The starting design is a nanobody that sits against a YdhG-like domain-containing protein, using its three CDR loops and part of its framework.

Target sequence: MAENKTQPTDSSVENFLDAATPARRREDGKALDAIFREVTGADPVMWGSSIVGYGSYRYVSPANPRTRGDWMKTGFSPRKAQLSIYGLKDLPEGAALLPQLGAYTEGAGCVYVKTLDDIDLDVLRRLVAIAWSRGDDPA

Starting nanobody: EVQLVESGGGLVQPGRSLTLSCAASGFTVRLKLMGWYRQAPGKQRELVAAIRRGRTGVADSVKGRFTISRDNAKNSIYLQMNSLRPEDTALYYCAAREVFGDEYDYWGQGTQVTVSS

Modelled complex:
């Protein structure tokens, strides 16, 4: 099973965020970019067609150590109905803090937030900082 | 096949301590995000503590009282519960998940902790 089909690209993050719909999603996407840049100190990279990602680390699958690759430390994707946010629950500190975020739901490897008005942005900054502290998986 | 087997639950008086154990088979606990969750009657299941490698996280409701730890030689994790209170009464579950790729949640059957006079 290929676990790393999404790769970094040279596509413009600015153009992607400007094109997000509806306008509320676009505004929240740009606000997330500003928060993520502030916390990480890094410029984002598009991962695949739709994920704004910050940093990278090497993962190694615990179930299959030959399955490995690069993935973003944290990131987000503004979707039509909601924001998908990645990396917030991957480390133990983030998993423990996540319930304080506000109104969210969970998916595979991500957290869904309908609008930034539904969450505590200071908690989000702390979760992003935790995600940013991720190191490479050992070989 | 992944299996998680909890033990160490029981009836204890308020203020006492209890240690829960979770023995894992079918994977190495060192490499997974492992956690203790609890569910009291009528409430949602909540994360109590989590561990991965040298990092731990503990829910605010039990911070300072509960400590999670790992013994790699026994492929087990533990929850040390000190200063137990009646609101800690719950069914406690051990869980493991993949932190990348397909998301997998593996759960034990649970061990009951009851804190009562």
């Amino acid at each position: 099973m290929a676990e790393n089909k999404t790769q970094p690209t040279d596509s413009s993050v600015e153009n992607f965020l400007d094109a997000a719909t509806p306008a509320r999603r676009r505004e929240d996407g740009k606000a997330l970019d500003a928060i993520f840049r502030e916390v990480t100190g890094a410029d984002p990279v598009m991962w695949g067609s739709s994920i704004v990602g910050y940093g990278s680390y090497r993962y190694v699958s615990p179930a299959n150590p030959r399955t490995r690759g690069d993935w973003m430390k944290t990131g987000f994707s503004p979707r039509k109905a909601q924001l998908s946010i990645y990396g917030l629950k991957d480390l133990p500190e983030g998993a423990a803090l996540l319930p304080q975020l506000g109104a969210y739901t969970e998916g595979a490897g991500c957290v869904y937030v309908k609008t930034l008005d539904d969450i505590d942005l200071d908690v989000l900054r702390r979760l992003v900082a935790i995600a940013w502290s991720r190191g490479d998986d050992p070989a | 096949e992944v299996q998680l087997v909890e033990s160490g639950g029981g009836l204890v008086q308020p203020g006492r301590s209890l240690t829960l154990s979770c023995a894992a088979s079918g994977f190495t606990v060192r490499l997974k995000l492992m956690g203790w969750y609890r569910q009291a009657p009528g409430k949602q299941r909540e994360l109590v503590a989590a561990i991965r490698r040298g990092r731990t996280g503990v829910a605010d409701s039990v911070k300072g009282r509960f400590t999670i730890s790992r013994d790699n030689a026994k492929n087990s994790i533990y929850l040390q519960m000190n200063s137990l209170r009646p609101e800690d009464t719950a069914l406690y579950y051990c869980a493991a998940r993949e932190v990348f790729g397909d998301e997998y949640d593996y759960w034990g059957q649970g061990t009951q902790v009851t804190v009562s006079s």

Residues are numbered sequentially along each chain, not by an antibody scheme. CDR1, CDR2 and framework Leu47 gather around the target's helical Pro92, Glu93, Ala95 and Ala96. CDR2 also reaches target Ser133 and Asp137, while CDR3 meets the target loops bearing Pro62, Lys89 and Ala108. All structures and binding outcomes here are predicted, not measured. Each mutant is compared with its parent, the best design so far.

## Mutant 1: R55Q

Is the R55Q mutant a weaker or stronger partner for the target? Far weaker, the prediction says. In CDR2, Arg55 lies against target Leu91, Pro92 and Glu93, forms a salt bridge with Glu93 and hydrogen-bonds to Ser133. Glutamine, shorter and uncharged, probably cannot do all this, though the mutant yields no reliable pose to inspect.

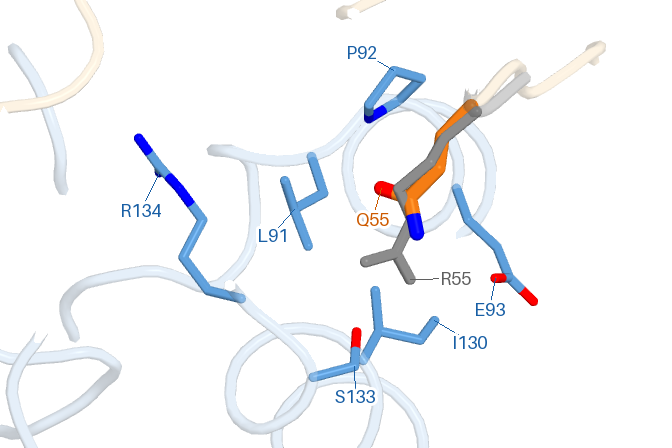
R55Q beside target Leu91, Pro92, Glu93 and Ser133, with the old side chain gray, the new one orange and target residues blue. These views use one predicted model apiece and draw its polar contacts as dashes; the text follows the consensus of the predictions, so the two can differ.

## Mutant 2: R52Y

Would R52Y be a step backward? No, it is a predicted step forward. Arg52 in CDR2 pairs with target Asp137 but sits near the like-charged Arg134. Tyrosine keeps the contact with target Pro92, adds Leu91 and hydrogen-bonds to Asp137, plausibly retaining a polar link without the repulsion. R52Y is carried forward.

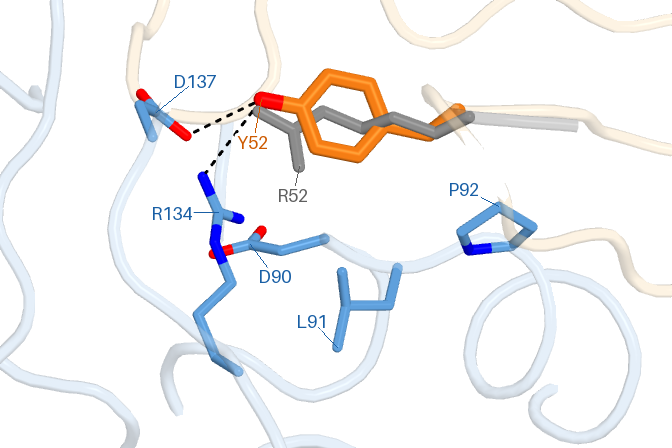
R52Y among target Leu91, Pro92, Arg134 and Asp137.

## Mutant 3: R97E

Is R97E bad news for binding? Yes, predicted binding suffers badly. In this parent, CDR3's Arg97 hydrogen-bonds to the backbone of target Lys89 and forms a salt bridge with Asp90. Glutamate makes neither link, only grazes Lys89 and may be repelled by Asp90. New contacts from binder Thr28 and Leu33 apparently cannot compensate.

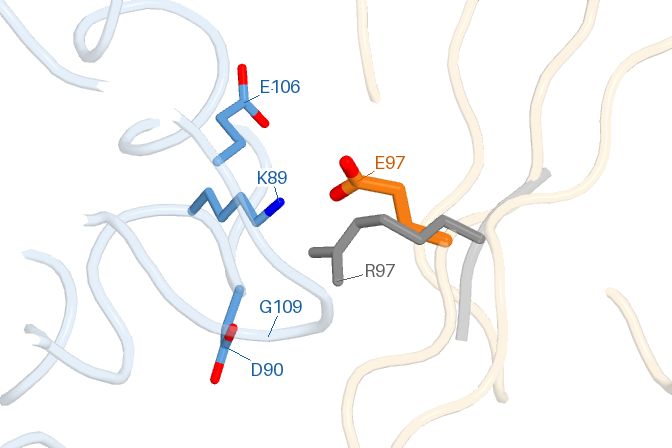
R97E near target Lys89 and Asp90.

## Mutant 4: L31T and L33I

Do L31T and L33I give better affinity than the parent has? Yes, better computed affinity. In CDR1, Leu31 only brushes target Pro62, whereas Thr31 rests on Ala63; Ile33 gives up leucine's contact with target Pro92. The pose shifts: binder Arg53 and Phe100 gain hydrogen bonds to the backbones of target Val60 and Gly109, while binder Tyr52 loses its Leu91 and Asp137 contacts. The reseating may explain the gain, but neither change can be credited alone. Both are kept.

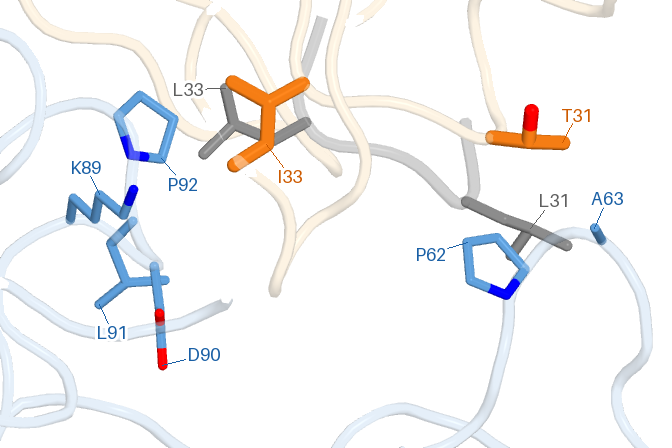
L31T and L33I with target Pro62, Ala63, Lys89, Asp90 and Pro92.

## Mutant 5: Y52F and R53V

Is binding lost with Y52F and R53V? Yes, modelled binding declines steeply. The parent's Tyr52 touches target Pro62 and Pro92, while its Arg53 bonds to the target's Val60 backbone and pairs with Asp137. Removing both the hydroxyl and the charge may unseat CDR2, but no dependable pose emerges to show how.

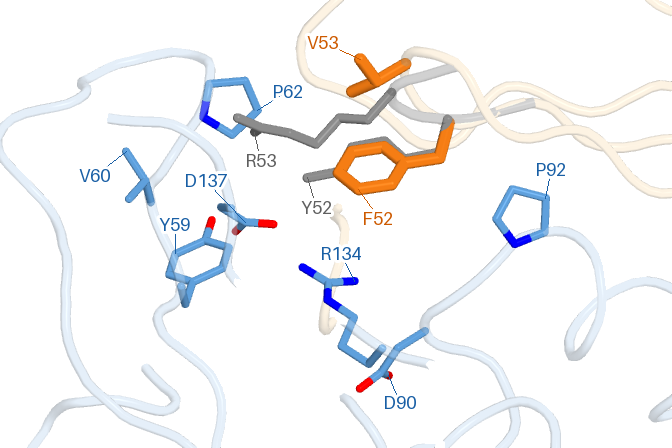
Y52F and R53V laid onto the parent's pose, near target Val60, Pro62, Pro92 and Asp137.

## Mutant 6: I33F

Does I33F make a weaker or stronger partner? Stronger, by prediction. Ile33 scarcely reaches target Lys89 and Asp90, whereas Phe33 settles against target Leu91, Pro92 and Ala95. The larger ring seems to cover a nonpolar patch that isoleucine misses. Binder Val99 also gains contact with target Asp90. I33F joins the parent.

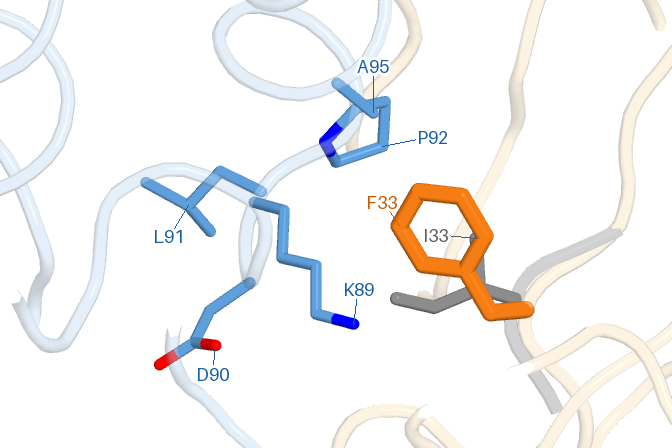
I33F beside target Leu91, Pro92 and Ala95.

## Mutant 7: R97E and D102H

Would R97E with D102H set the binder back? Yes, predicted binding worsens greatly. Glu97 loses arginine's bond to the target's Lys89 backbone. Also in CDR3, Asp102 rests on target Gly107, while His102 instead hydrogen-bonds to target Lys89 and Asp90. Since R97E alone also fares badly, it is the likelier cause.

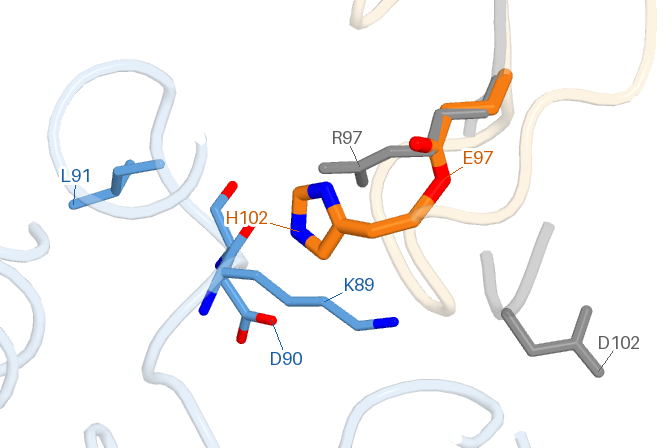
R97E and D102H near target Lys89, Asp90 and Leu91, with the old binder laid onto the new pose.

## Mutant 8: R53V

Does R53V spell trouble for binding? Yes, computed binding suffers. Arg53 bonds to the target's Val60 backbone and lies against Pro62 and Asp137. Valine touches only target Pro138, presumably lacking both the reach and the side-chain hydrogen-bond donors to link these loops.

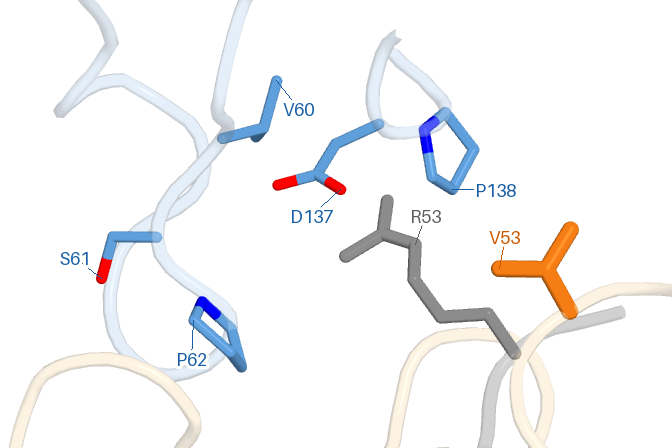
R53V among target Val60, Pro62, Asp137 and Pro138.

## Mutant 9: R30Y and D102T

Do R30Y and D102T improve on the parent's affinity? No, predicted affinity is about equal. In CDR1, Tyr30 leans on target Pro62, which arginine only skims. Thr102 keeps the contact with target Gly107 and bonds to the Ala108 backbone. Perhaps offsetting this, binder Thr31 leaves Pro62 and binder Lys63 nears the like-charged target Arg126. The parent stays.

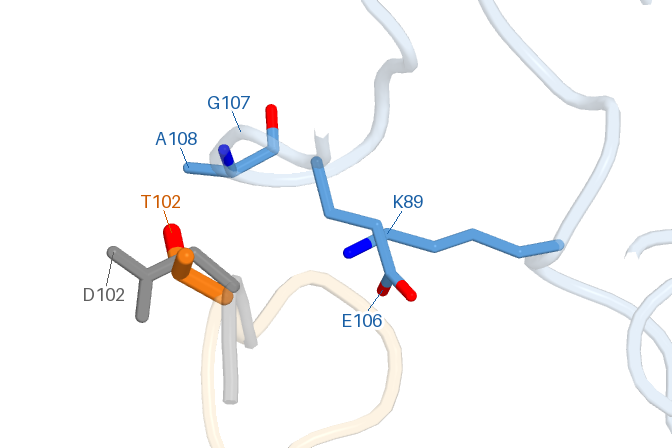
D102T beside target Gly107 and Ala108.

## Mutant 10: T31W and F33W

Is binding lost with T31W and F33W? Yes, it is expected to decline. Trp31 keeps target Pro62 but not Ala63. Trp33 keeps target Ala95 and bonds to the Asp90 backbone, but leaves Leu91 and Pro92. CDR3 loses contacts too. The added bulk may disturb the fit, though the two changes cannot be separated.

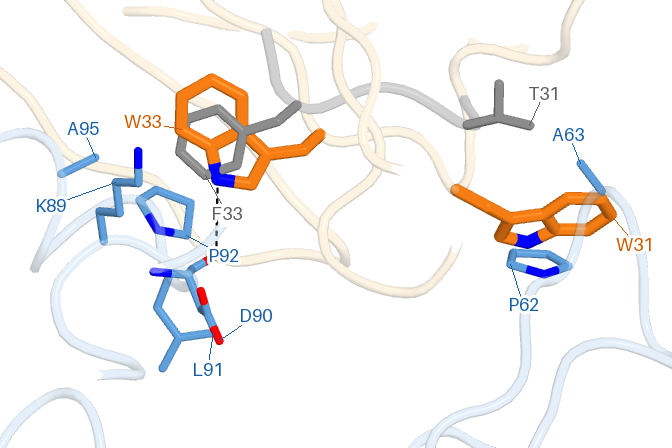
T31W and F33W with target Pro62, Ala63, Asp90, Pro92 and Ala95.

## Mutant 11: F33V and T56W

Do F33V and T56W make a weaker or stronger partner? Far weaker, as modelled, and no trustworthy pose is found. Valine is probably too small to replace Phe33 on target Leu91, Pro92 and Ala95. Tryptophan could also crowd CDR2, where Thr56 only grazes target Pro92 and Glu93.

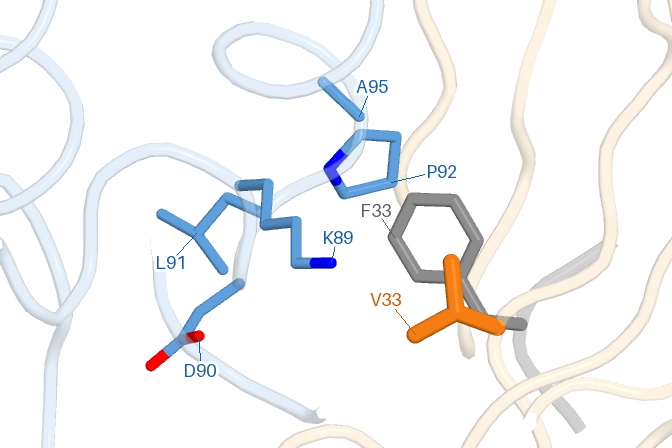
F33V near target Leu91, Pro92 and Ala95.

## Mutant 12: T31D

Would T31D be a step backward? No, the prediction is more like standing still. Thr31 touches target Pro62 and Ala63, and aspartate keeps only Pro62, suggesting that the Ala63 contact matters little. The parent retains threonine.

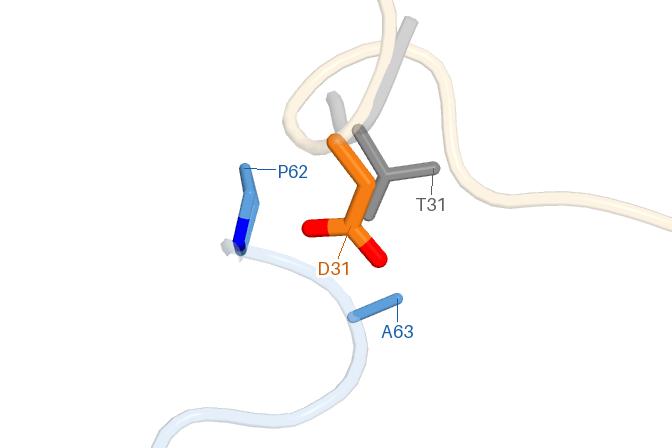
T31D beside target Pro62 and Ala63.

## Mutant 13: R97N

Is R97N bad news for binding? Yes, computed binding drops sharply. Asparagine loses Arg97's bond to the target's Lys89 backbone and finds no lasting contact, while binder Thr31, Phe33 and Arg53 lose some of their original packing. Asparagine is neutral, so repulsion alone cannot explain this position's sensitivity.

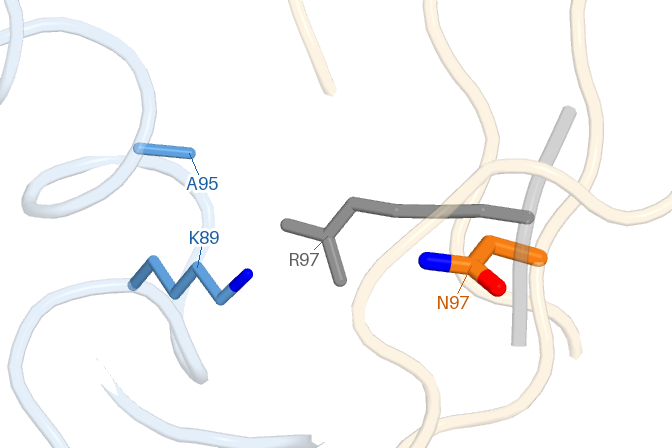
R97N with target Lys89 and Ala95.

## Mutant 14: R97Q

Does R97Q give better affinity than the parent has? No, far poorer predicted affinity. Although longer than asparagine, glutamine also misses the target's Lys89 backbone, and binder Val99 parts from target Asp90. The site appears to need arginine's reach and charged, hydrogen-bonding tip.

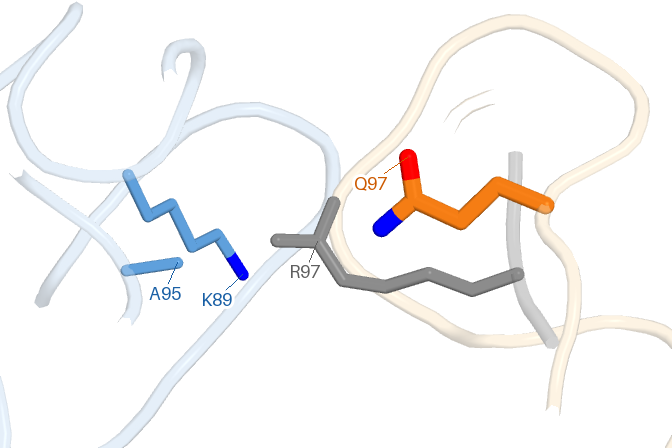
R97Q with target Lys89 and Ala95.

## Mutant 15: T56K and A59I

Is binding lost with T56K and A59I? No, it is predicted to be preserved. In CDR2, Lys56 remains as marginal to target Pro92 and Glu93 as threonine. Ile59 sits more fully on target Ala96 than alanine does, but binder Arg55 loses its bond to the target's Ser133 backbone. These effects may cancel, and neither change is kept.

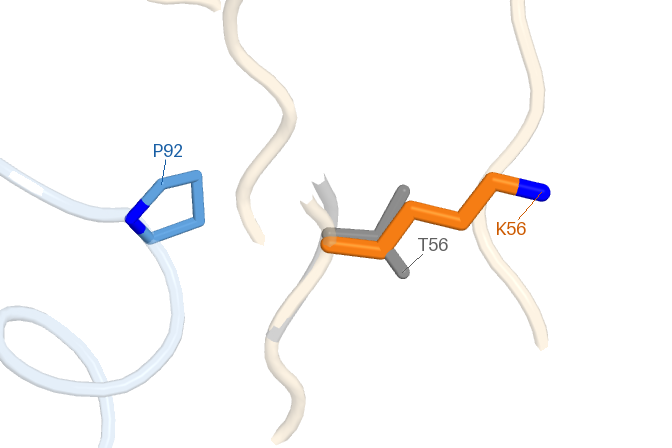
T56K near target Pro92.

## Mutant 16: Y52V and R53V

Do Y52V and R53V make a weaker or stronger partner? Much weaker, by prediction. Val52 keeps target Pro92 but loses Pro62, and Val53 retains none of arginine's contacts with target Val60, Pro62 and Asp137. The pose shifts, and binder Phe100 leaves target Asp90. R53V alone costs less, suggesting that the Tyr52 side chain contributes too.

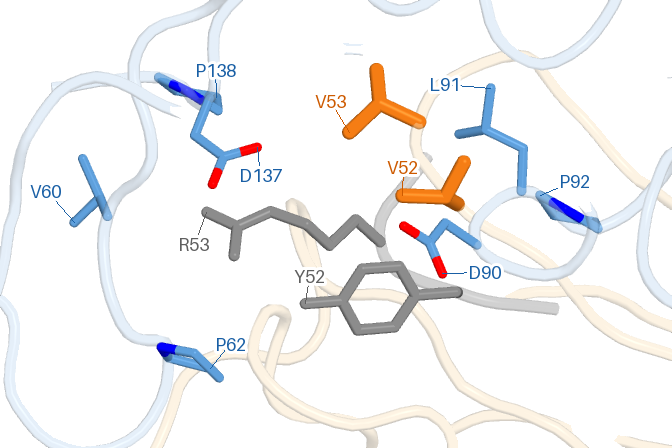
Y52V and R53V among target Val60, Pro62, Pro92 and Asp137.

## What this target wants

The best design is mutant 6, which carries L31T, L33F and R52Y relative to the start. It has a confidently modelled interface and is predicted to bind far better.

Final nanobody: EVQLVESGGGLVQPGRSLTLSCAASGFTVRTKFMGWYRQAPGKQRELVAAIYRGRTGVADSVKGRFTISRDNAKNSIYLQMNSLRPEDTALYYCAAREVFGDEYDYWGQGTQVTVSS

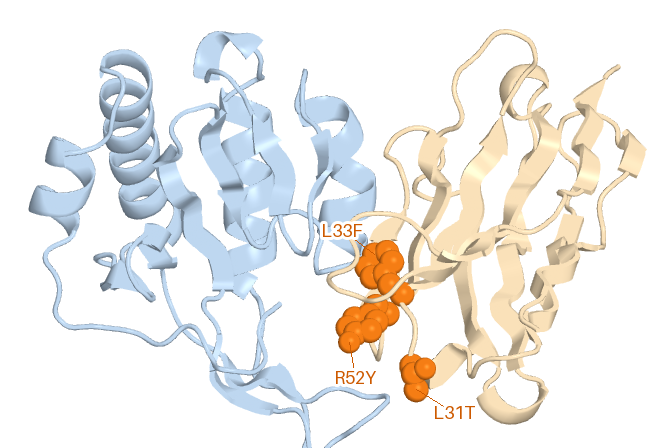
The whole final complex, with the target pale blue, the binder pale orange and side chains that differ from the start as orange spheres.

The predictions favor arginine at three binder positions: 55 for target Glu93 and Ser133, 53 for the target's Val60 backbone, and 97 for its Lys89 backbone. They also favor aromatic rings around target Pro92, with binder Phe33 extending to Leu91 and Ala95, and binder Tyr52 to Pro62. Binder Leu47, Ala50, Asp60 and Val99 through Gly101 also make contact, but their preferences are untested.

Binder positions 30, 31, 56, 59 and 102 accept some substitutions with little predicted effect, even when contacts are added. The predictions argue against shortening or removing the charge of the three arginines, and against arginine at 52 near target Arg134. Less certainly, because other changes accompany them, they also disfavor valine or tryptophan in place of Phe33.